The starting design is a 116-residue nanobody modelled against a DUF427 domain-containing protein. Nothing here is measured in the laboratory: the structures and all effects on binding are computed predictions.

Target sequence: MQAIWNDTVIAESDDTVVVEGNHYFPIDSIKKEYFEKTDMTSFCGWKGMANYYSVTVNGKTNKDCAWYYAEPNDAAMKIKDMVAFWNGVEVK

Starting nanobody: QLQLVESGGGLVQAGGSLRLSCTASGSLAGMGWFRQGPGKEREFVAVIDLFDGTTYYVDSVKGRFTISRDNAKNTLYLQMNSLKSEDTAVYYCAAEPRNTPPKDYWGKGTRVTVSS

Predicted complex (target, then binder):
């Protein structure tokens, strides 16, 4: 699986976990130089509180386009710290 | 706007059964049930992944409660068997939309009372 923003592969792994139709990439598979943690959070009752990254490639920023669970609830421990994408990030 | 409508609550004797229903609209990634007992915080009960059908339950209801969905009717069910007084709560249907950041949307709840 690859995640692509602004024509650039920003994450790549054969070991993604699929939950609720979202591919969760291992943290070691992201190109961290493109990622910046943000202040955005959201809450899912069974997974826990999501934290977010923005992604910038060649000066083009996609704000809050990636999320992860640093401290997931027990049922979601398999995706702890793994990264999923939305908002126009291509996953293929 | 996402709408969630629960039904099926009521009064039942300990050891009895109830089935809760929730109708929802929209493109959903997951659905589940939460409950809030008197003087307690809202707690997770059960969830179903609408992509692959995987289910998860809180330990206190395993073997007694079954979550399911009728895809043709967009209806979520919670079959509650062997009910205990500890199961007395307002039960909330919850849903997570597809293609958005993970965030739950909630119904207004349906009351379940288990008498001894």
């Amino acid at each position: 699986m690859q995640a692509i923003w602004n024509d650039t592969v920003i994450a790549e792994s054969d070991d993604t976990v699929v939950v609720e139709g979202n591919h969760y990439f291992p943290i070691d598979s992201i190109k961290k130089e493109y990622f910046e943690k943000t202040d955005m959070t959201s809450f899912c009752g069974w997974k826990g509180m999501a934290n977010y990254y923005s992604v910038t490639v060649n000066g083009k920023t996609n704000k809050d386009c990636a999320w992860y669970y640093a401290e997931p609830n027990d049922a979601a421990m398999k995706i702890k710290d793994m990264v999923a994408f939305w908002n126009g990030v291509e996953v293929k | 706007q996402l709408q969630l409508v629960e039904s099926g609550g009521g009064l039942v004797q300990a050891g009895g059964s109830l089935r809760l229903s929730c109708t929802a609209s929209g493109s959903l990634a997951g659905m589940g049930w939460f409950r809030q007992g008197p003087g307690k915080e809202r707690e997770f009960v059960a969830v179903i992944d609408l992509f692959d059908g995987t289910t998860y339950y809180v330990d206190s209801v395993k073997g007694r409660f079954t979550i399911s969905r009728d895809n043709a009717k967009n209806t979520l069910y919670l079959q509650m068997n062997s009910l205990k007084s500890e199961d007395t709560a307002v039960y909330y249907c919850a849903a997570e939309p597809r293609n958005t950041p993970p965030k739950d949307y909630w119904g207004k709840g349906t009351r379940v009372t288990v008498s001894s």

Numbering runs sequentially along each chain, not by an antibody scheme. The nanobody's Phe44, Val47 and Tyr56 gather around target Trp46, while its Ala29, Asp49 and Phe51 meet target Glu20. Binder Glu96 forms a salt bridge with target Lys47 but also lies near the like-charged Glu20. In the nanobody's third binding loop, Pro101 and Pro102 cover a largely aromatic patch of the target, and Asp104 hydrogen-bonds to the target backbone.

Each round mutates the parent sequence, meaning the best design so far, and is compared with it.

## Round 1: Positions 29 and 49

What Ala29 to Glu with Asp49 to Glu does to predicted binding is weaken it sharply. Both original residues touch target Glu20, and Asp49 hydrogen-bonds to its backbone. The mutant has no reliable placement, so repulsion between crowded carboxylates is only a plausible explanation.

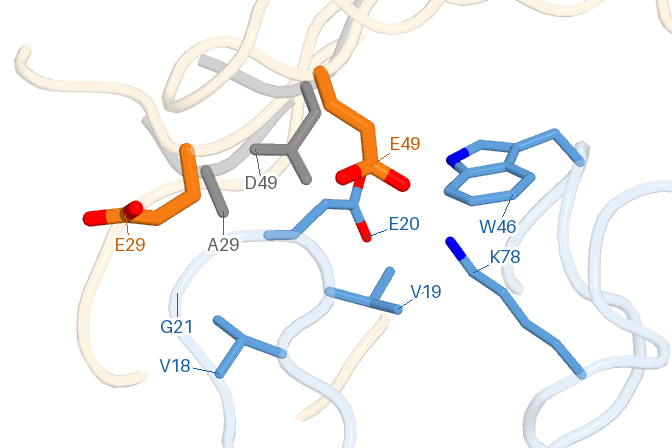
Ala29 to Glu and Asp49 to Glu near target Val18, Glu20 and Gly21, with old side chains gray, new ones orange and target residues blue. In every panel, a dashed line is a polar contact in that particular model; a bond that most other predictions lack is treated as absent in the text.

## Round 2: Position 30

Once Gly30 to Ala is introduced, the modelled interaction strengthens. Glycine only grazes target Glu20, whereas alanine rests against it. Nearby contacts shift, with binder Thr100 now meeting target Trp86. The added methyl may fill a small gap or steady the loop. Ala30 enters the parent sequence.

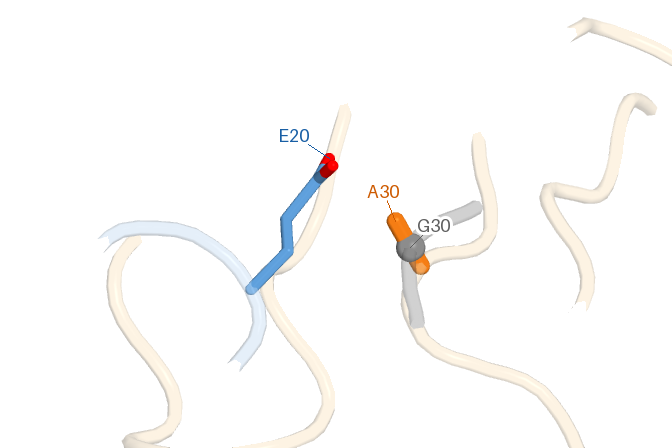
Gly30 to Ala beside target Glu20.

## Round 3: Position 100

The Thr100 to Ser mutant is expected to bind less avidly than the parent sequence. Threonine lies against target Trp86, but serine merely brushes it and Trp67. In this background, threonine's methyl probably supplies useful contact with the indole ring.

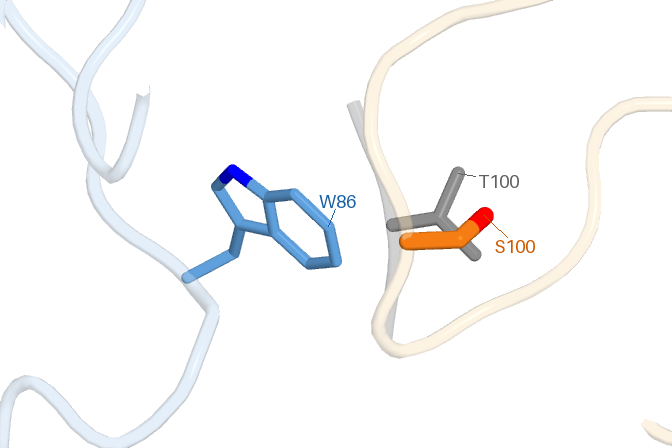
Thr100 to Ser beside target Trp86.

## Round 4: Position 30

The model says Ala30 to Trp weakens the interface. Tryptophan reaches beyond target Glu20 to Cys44 and Trp46, but binder Glu96 loses its hydrogen bond to target Trp46 and its salt bridge with Lys47. The large ring seems to gain contacts at a neighbour's expense.

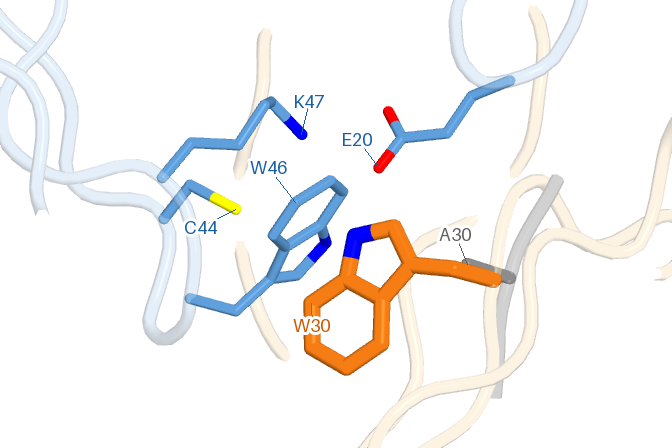
Ala30 to Trp among target Glu20, Cys44, Trp46 and Lys47.

## Round 5: Position 96

Against the target, Glu96 to Arg makes for a worse predicted binder. Arginine pairs with target Glu20 and touches Cys44, but gives up the hydrogen bond to Trp46 and brings positive charge near Lys47. Between an acid and a base, either charge meets some repulsion, and the positive one apparently costs more.

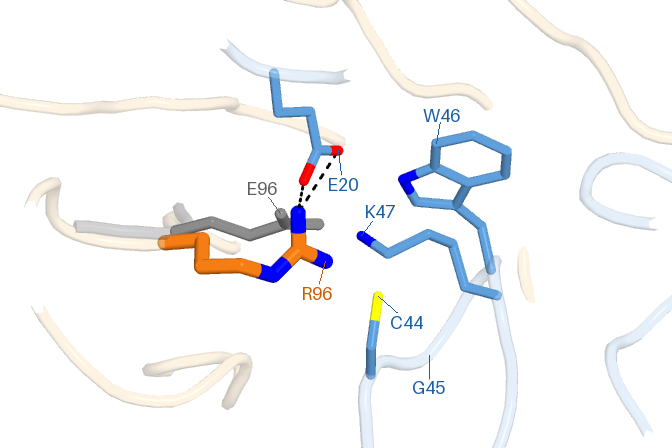
Glu96 to Arg with target Glu20, Cys44, Trp46 and Lys47.

## Round 6: Positions 30, 49 and 96

Combining Ala30 to Tyr, Asp49 to Arg and Glu96 to Val greatly weakens predicted binding. The parent residues engage target Glu20, Trp46 and Lys47. No trustworthy complex emerges for the mutant, so added bulk, charge reversal and lost polar contacts cannot be separated.

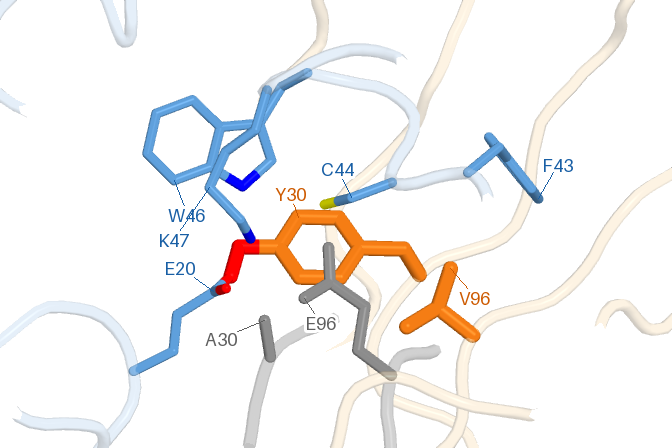
Ala30 to Tyr and Glu96 to Val near target Glu20, Cys44, Trp46 and Lys47.

## Round 7: Position 99

Once Asn99 to Leu is introduced, the computed interaction weakens. Neither side chain does more than skim target Trp86. Neighbouring loop residues gain some contacts and lose others, leaving no clear explanation.

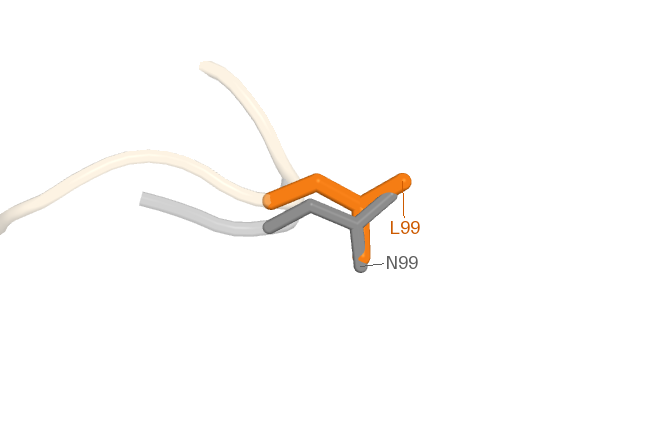
Asn99 to Leu, with no target residue near enough to draw.

## Round 8: Positions 100 and 102

The mutant carrying Thr100 to Trp and Pro102 to Leu is predicted to bind less avidly than the parent sequence. Position 100 keeps its contact with target Trp86. Proline sits against target Cys44, Lys47 and Trp67, whereas leucine makes only glancing contacts. Losing the compact, rigid ring is a likely cause, though it is not isolated.

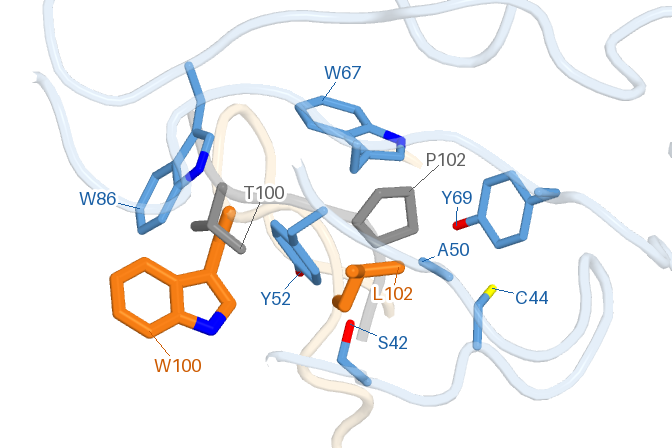
Thr100 to Trp and Pro102 to Leu near target Cys44, Trp67, Tyr69 and Trp86.

## Round 9: Positions 49, 96 and 101

The model says Asp49 to Arg, Glu96 to Leu and Pro101 to Ile together weaken the interface severely. The original residues hold target Glu20, Lys47 and the aromatic patch, respectively. The mutant's position on the target is uncertain, so no single mutation can be blamed.

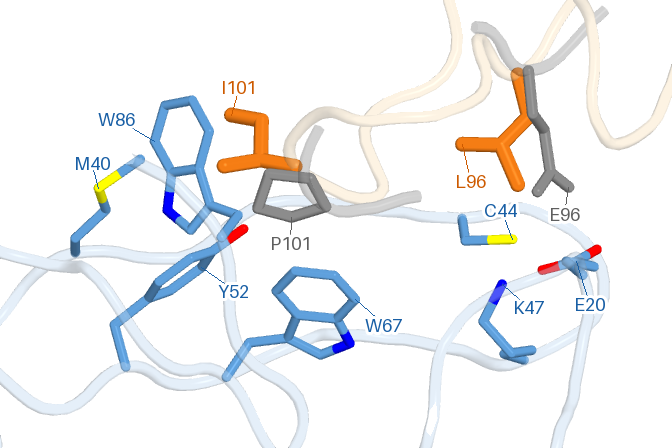
Glu96 to Leu and Pro101 to Ile near target Glu20, Lys47, Tyr52 and Trp86.

## Round 10: Positions 31 and 100

Pairing Met31 to Ile with Thr100 to Ser makes for a worse binder in the model. Neither residue at 31 touches the target consistently. Serine again loosens the contact with target Trp86, which, judging from round 3, could account for the decline.

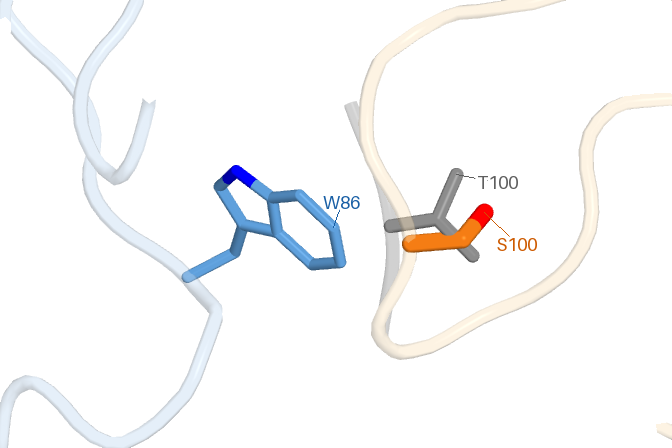
Thr100 to Ser next to target Trp86.

## Round 11: Position 29

What Ala29 to Arg does to computed binding is weaken it. Arginine leans on target Glu20, which alanine scarcely reaches in this parent, but forms no salt bridge. Binder Glu96 loses its hydrogen bond to target Trp46 and binder Thr100 slips off target Trp86, perhaps outweighing the gains.

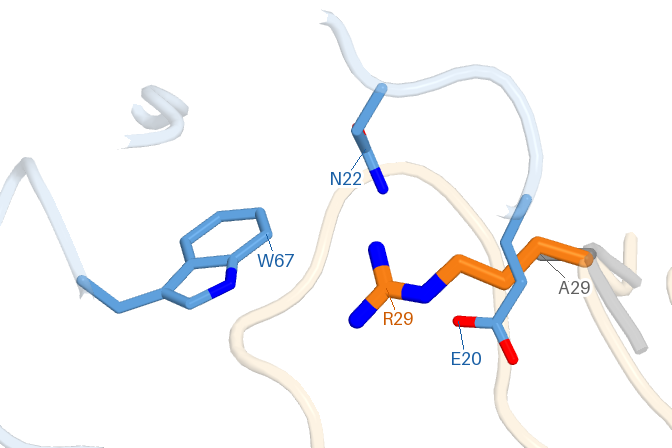
Ala29 to Arg near target Glu20, Asn22 and Trp67.

## Round 12: Positions 56 and 96

Once Tyr56 to Phe and Glu96 to Lys are introduced, the predicted interaction weakens. Phenylalanine still contacts target Trp46 and Ala75 but lacks the hydroxyl to hydrogen-bond with Lys78. Lysine, like arginine earlier, pairs with target Glu20 while approaching Lys47. Either mutation could contribute.

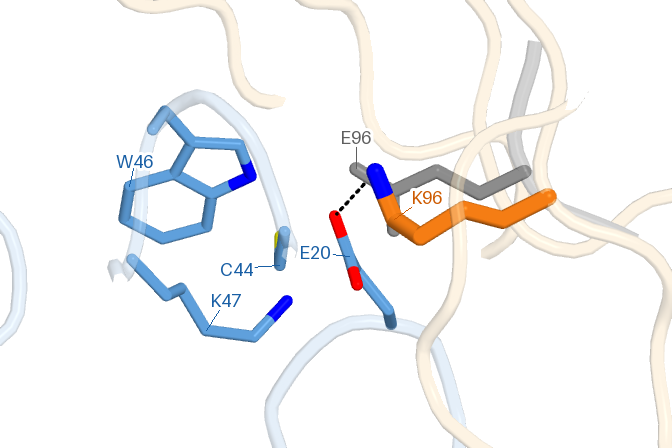
Glu96 to Lys among target Glu20, Cys44, Trp46 and Lys47.

## Round 13: Positions 30, 96 and 102

The mutant with Ala30 to Lys, Glu96 to Gln and Pro102 to Phe is expected to bind far less avidly than the parent sequence. It replaces compact residues facing target Glu20 and Trp67, and neutralizes the partner of target Lys47. Without a dependable bound structure, the cause stays open.

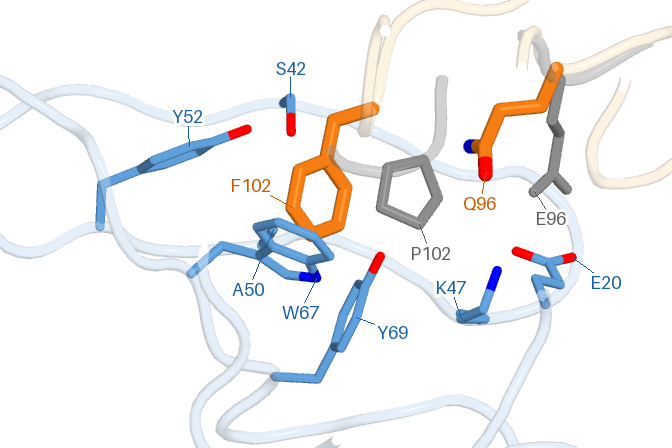
Glu96 to Gln and Pro102 to Phe, overlaid on the parent's pose, near target Glu20, Lys47, Trp67 and Tyr69.

## Round 14: Positions 96, 100 and 101

Against the target, Glu96 to Tyr, Thr100 to Ser and Pro101 to Ile make for a better predicted binder. Tyrosine gives up glutamate's polar bonds and lies against target Cys44 and Trp46, with no charge to repel Glu20 or Lys47. Isoleucine keeps target Tyr52 and Trp86 and trades Trp67 for Met40, while serine makes only faint contact.

Since serine alone was unfavorable, the gain plausibly comes from tyrosine, isoleucine or the combination. All three mutations pass into the parent sequence.

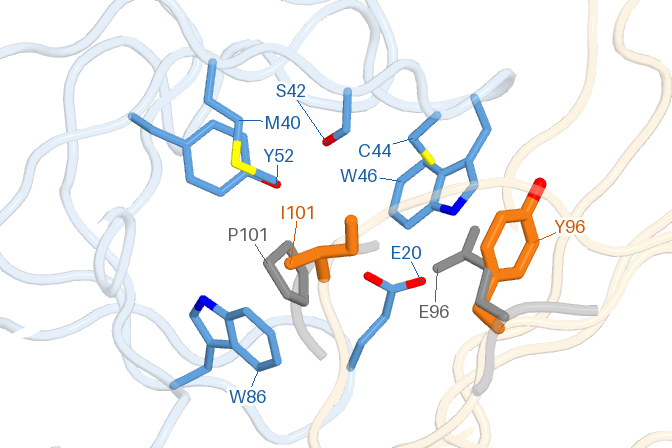
Glu96 to Tyr and Pro101 to Ile with target Met40, Cys44, Trp46, Tyr52 and Trp86.

## Round 15: Positions 96 and 101

The model says Tyr96 to Arg with Ile101 to Pro weakens the interface greatly. Proline touches the same target residues as isoleucine. Arginine pairs with target Glu20 but abandons Cys44 and Trp46 and sits near Lys47, and binder Tyr56 loses its hydrogen bond to target Lys78. This points toward position 96 without clearing position 101.

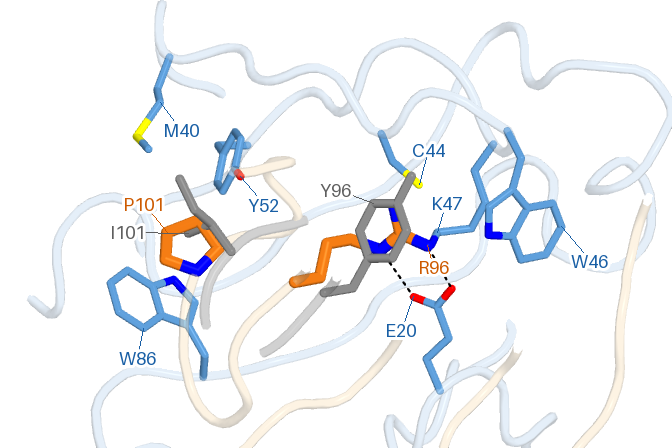
Tyr96 to Arg and Ile101 to Pro near target Glu20, Trp46, Lys47 and Tyr52.

## Round 16: Positions 51 and 97

What Phe51 to Met with Pro97 to Leu does to predicted binding is strengthen it. Position 51 keeps target Gly21 and shifts from Val18 to Glu20. Position 97 has no consistent target contact before or after. Flexible methionine may follow the target loop better, or removing proline may relax the binder's own loop. Both mutations are kept.

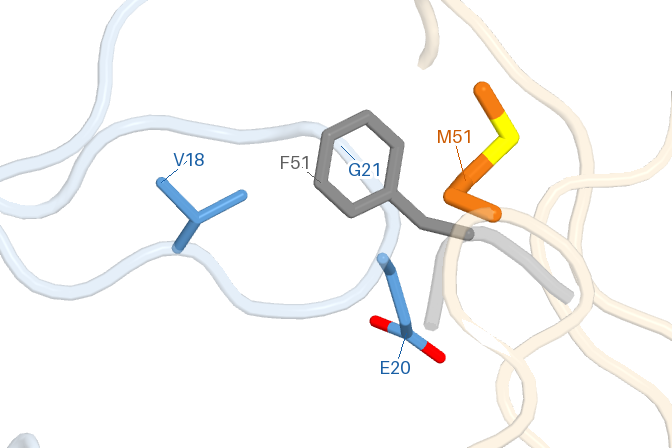
Phe51 to Met beside target Val18, Glu20 and Gly21.

## Round 17: Positions 103 and 104

Once Lys103 to Met and Asp104 to His are introduced, the modelled interaction weakens sharply. Position 103 only brushes target Phe43 either way. Histidine retains aspartate's contact with target Cys44 and its hydrogen bond to the Gly45 backbone, and adds Phe43. Binder Pro102 loses its backbone hydrogen bond to target Ser42, but the contacts hardly explain so large a decline.

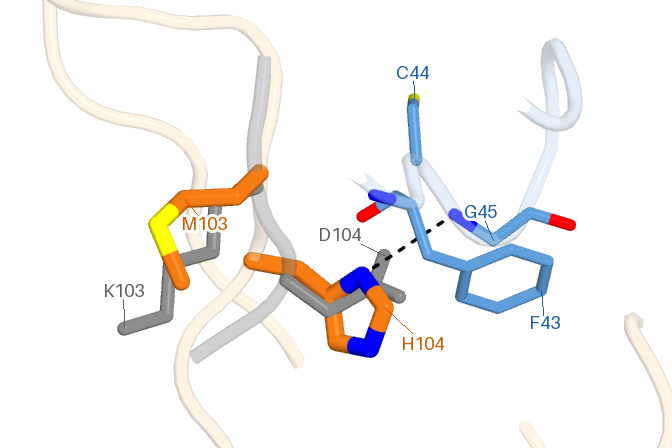
Lys103 to Met and Asp104 to His beside target Phe43, Cys44 and Gly45.

## What the target wants

The best design is that of round 16, predicted to bind far better than the start. It carries Gly30 to Ala, Phe51 to Met, Glu96 to Tyr, Pro97 to Leu, Thr100 to Ser and Pro101 to Ile.

Final nanobody: QLQLVESGGGLVQAGGSLRLSCTASGSLAAMGWFRQGPGKEREFVAVIDLMDGTTYYVDSVKGRFTISRDNAKNTLYLQMNSLKSEDTAVYYCAAYLRNSIPKDYWGKGTRVTVSS

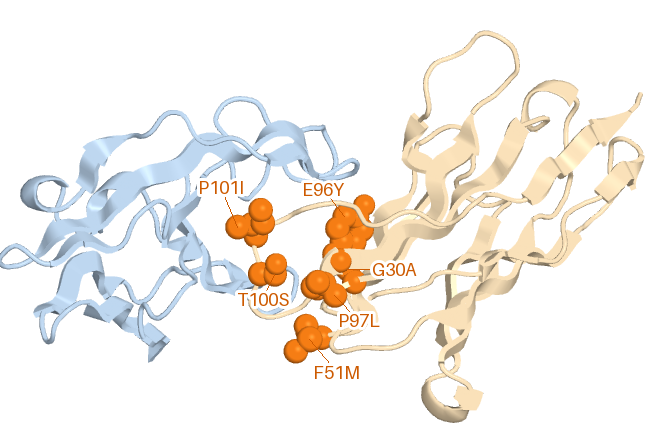
The final complex, with the target pale blue, the binder pale orange and side chains that differ from the start as orange spheres.

The predictions favor a hydrophobic, largely aromatic surround for target Trp46, built from binder Phe34, Phe44, Val47, Tyr56 and Tyr96. At target Glu20 they favor small alanines at binder positions 29 and 30, with Asp49 hydrogen-bonding to the target backbone and Met51 alongside. Binder Ile101 supplies nonpolar contact to target Met40, Tyr52 and Trp86, and binder Pro102 covers target Trp67 and Tyr69. Hydrogen bonds from binder Tyr56, Pro102 and Asp104 reach target Lys78, Ser42 and Gly45, respectively. Of the retained mutations, only Gly30 to Ala has a predicted benefit shown in isolation.

The predictions disfavor bulk at binder position 30, arginine at 29, leucine at 99 and positive charge at 96. They also favor leaving Asp49, Tyr56, Pro102 and Asp104 in place, although that evidence comes entirely from combined mutations.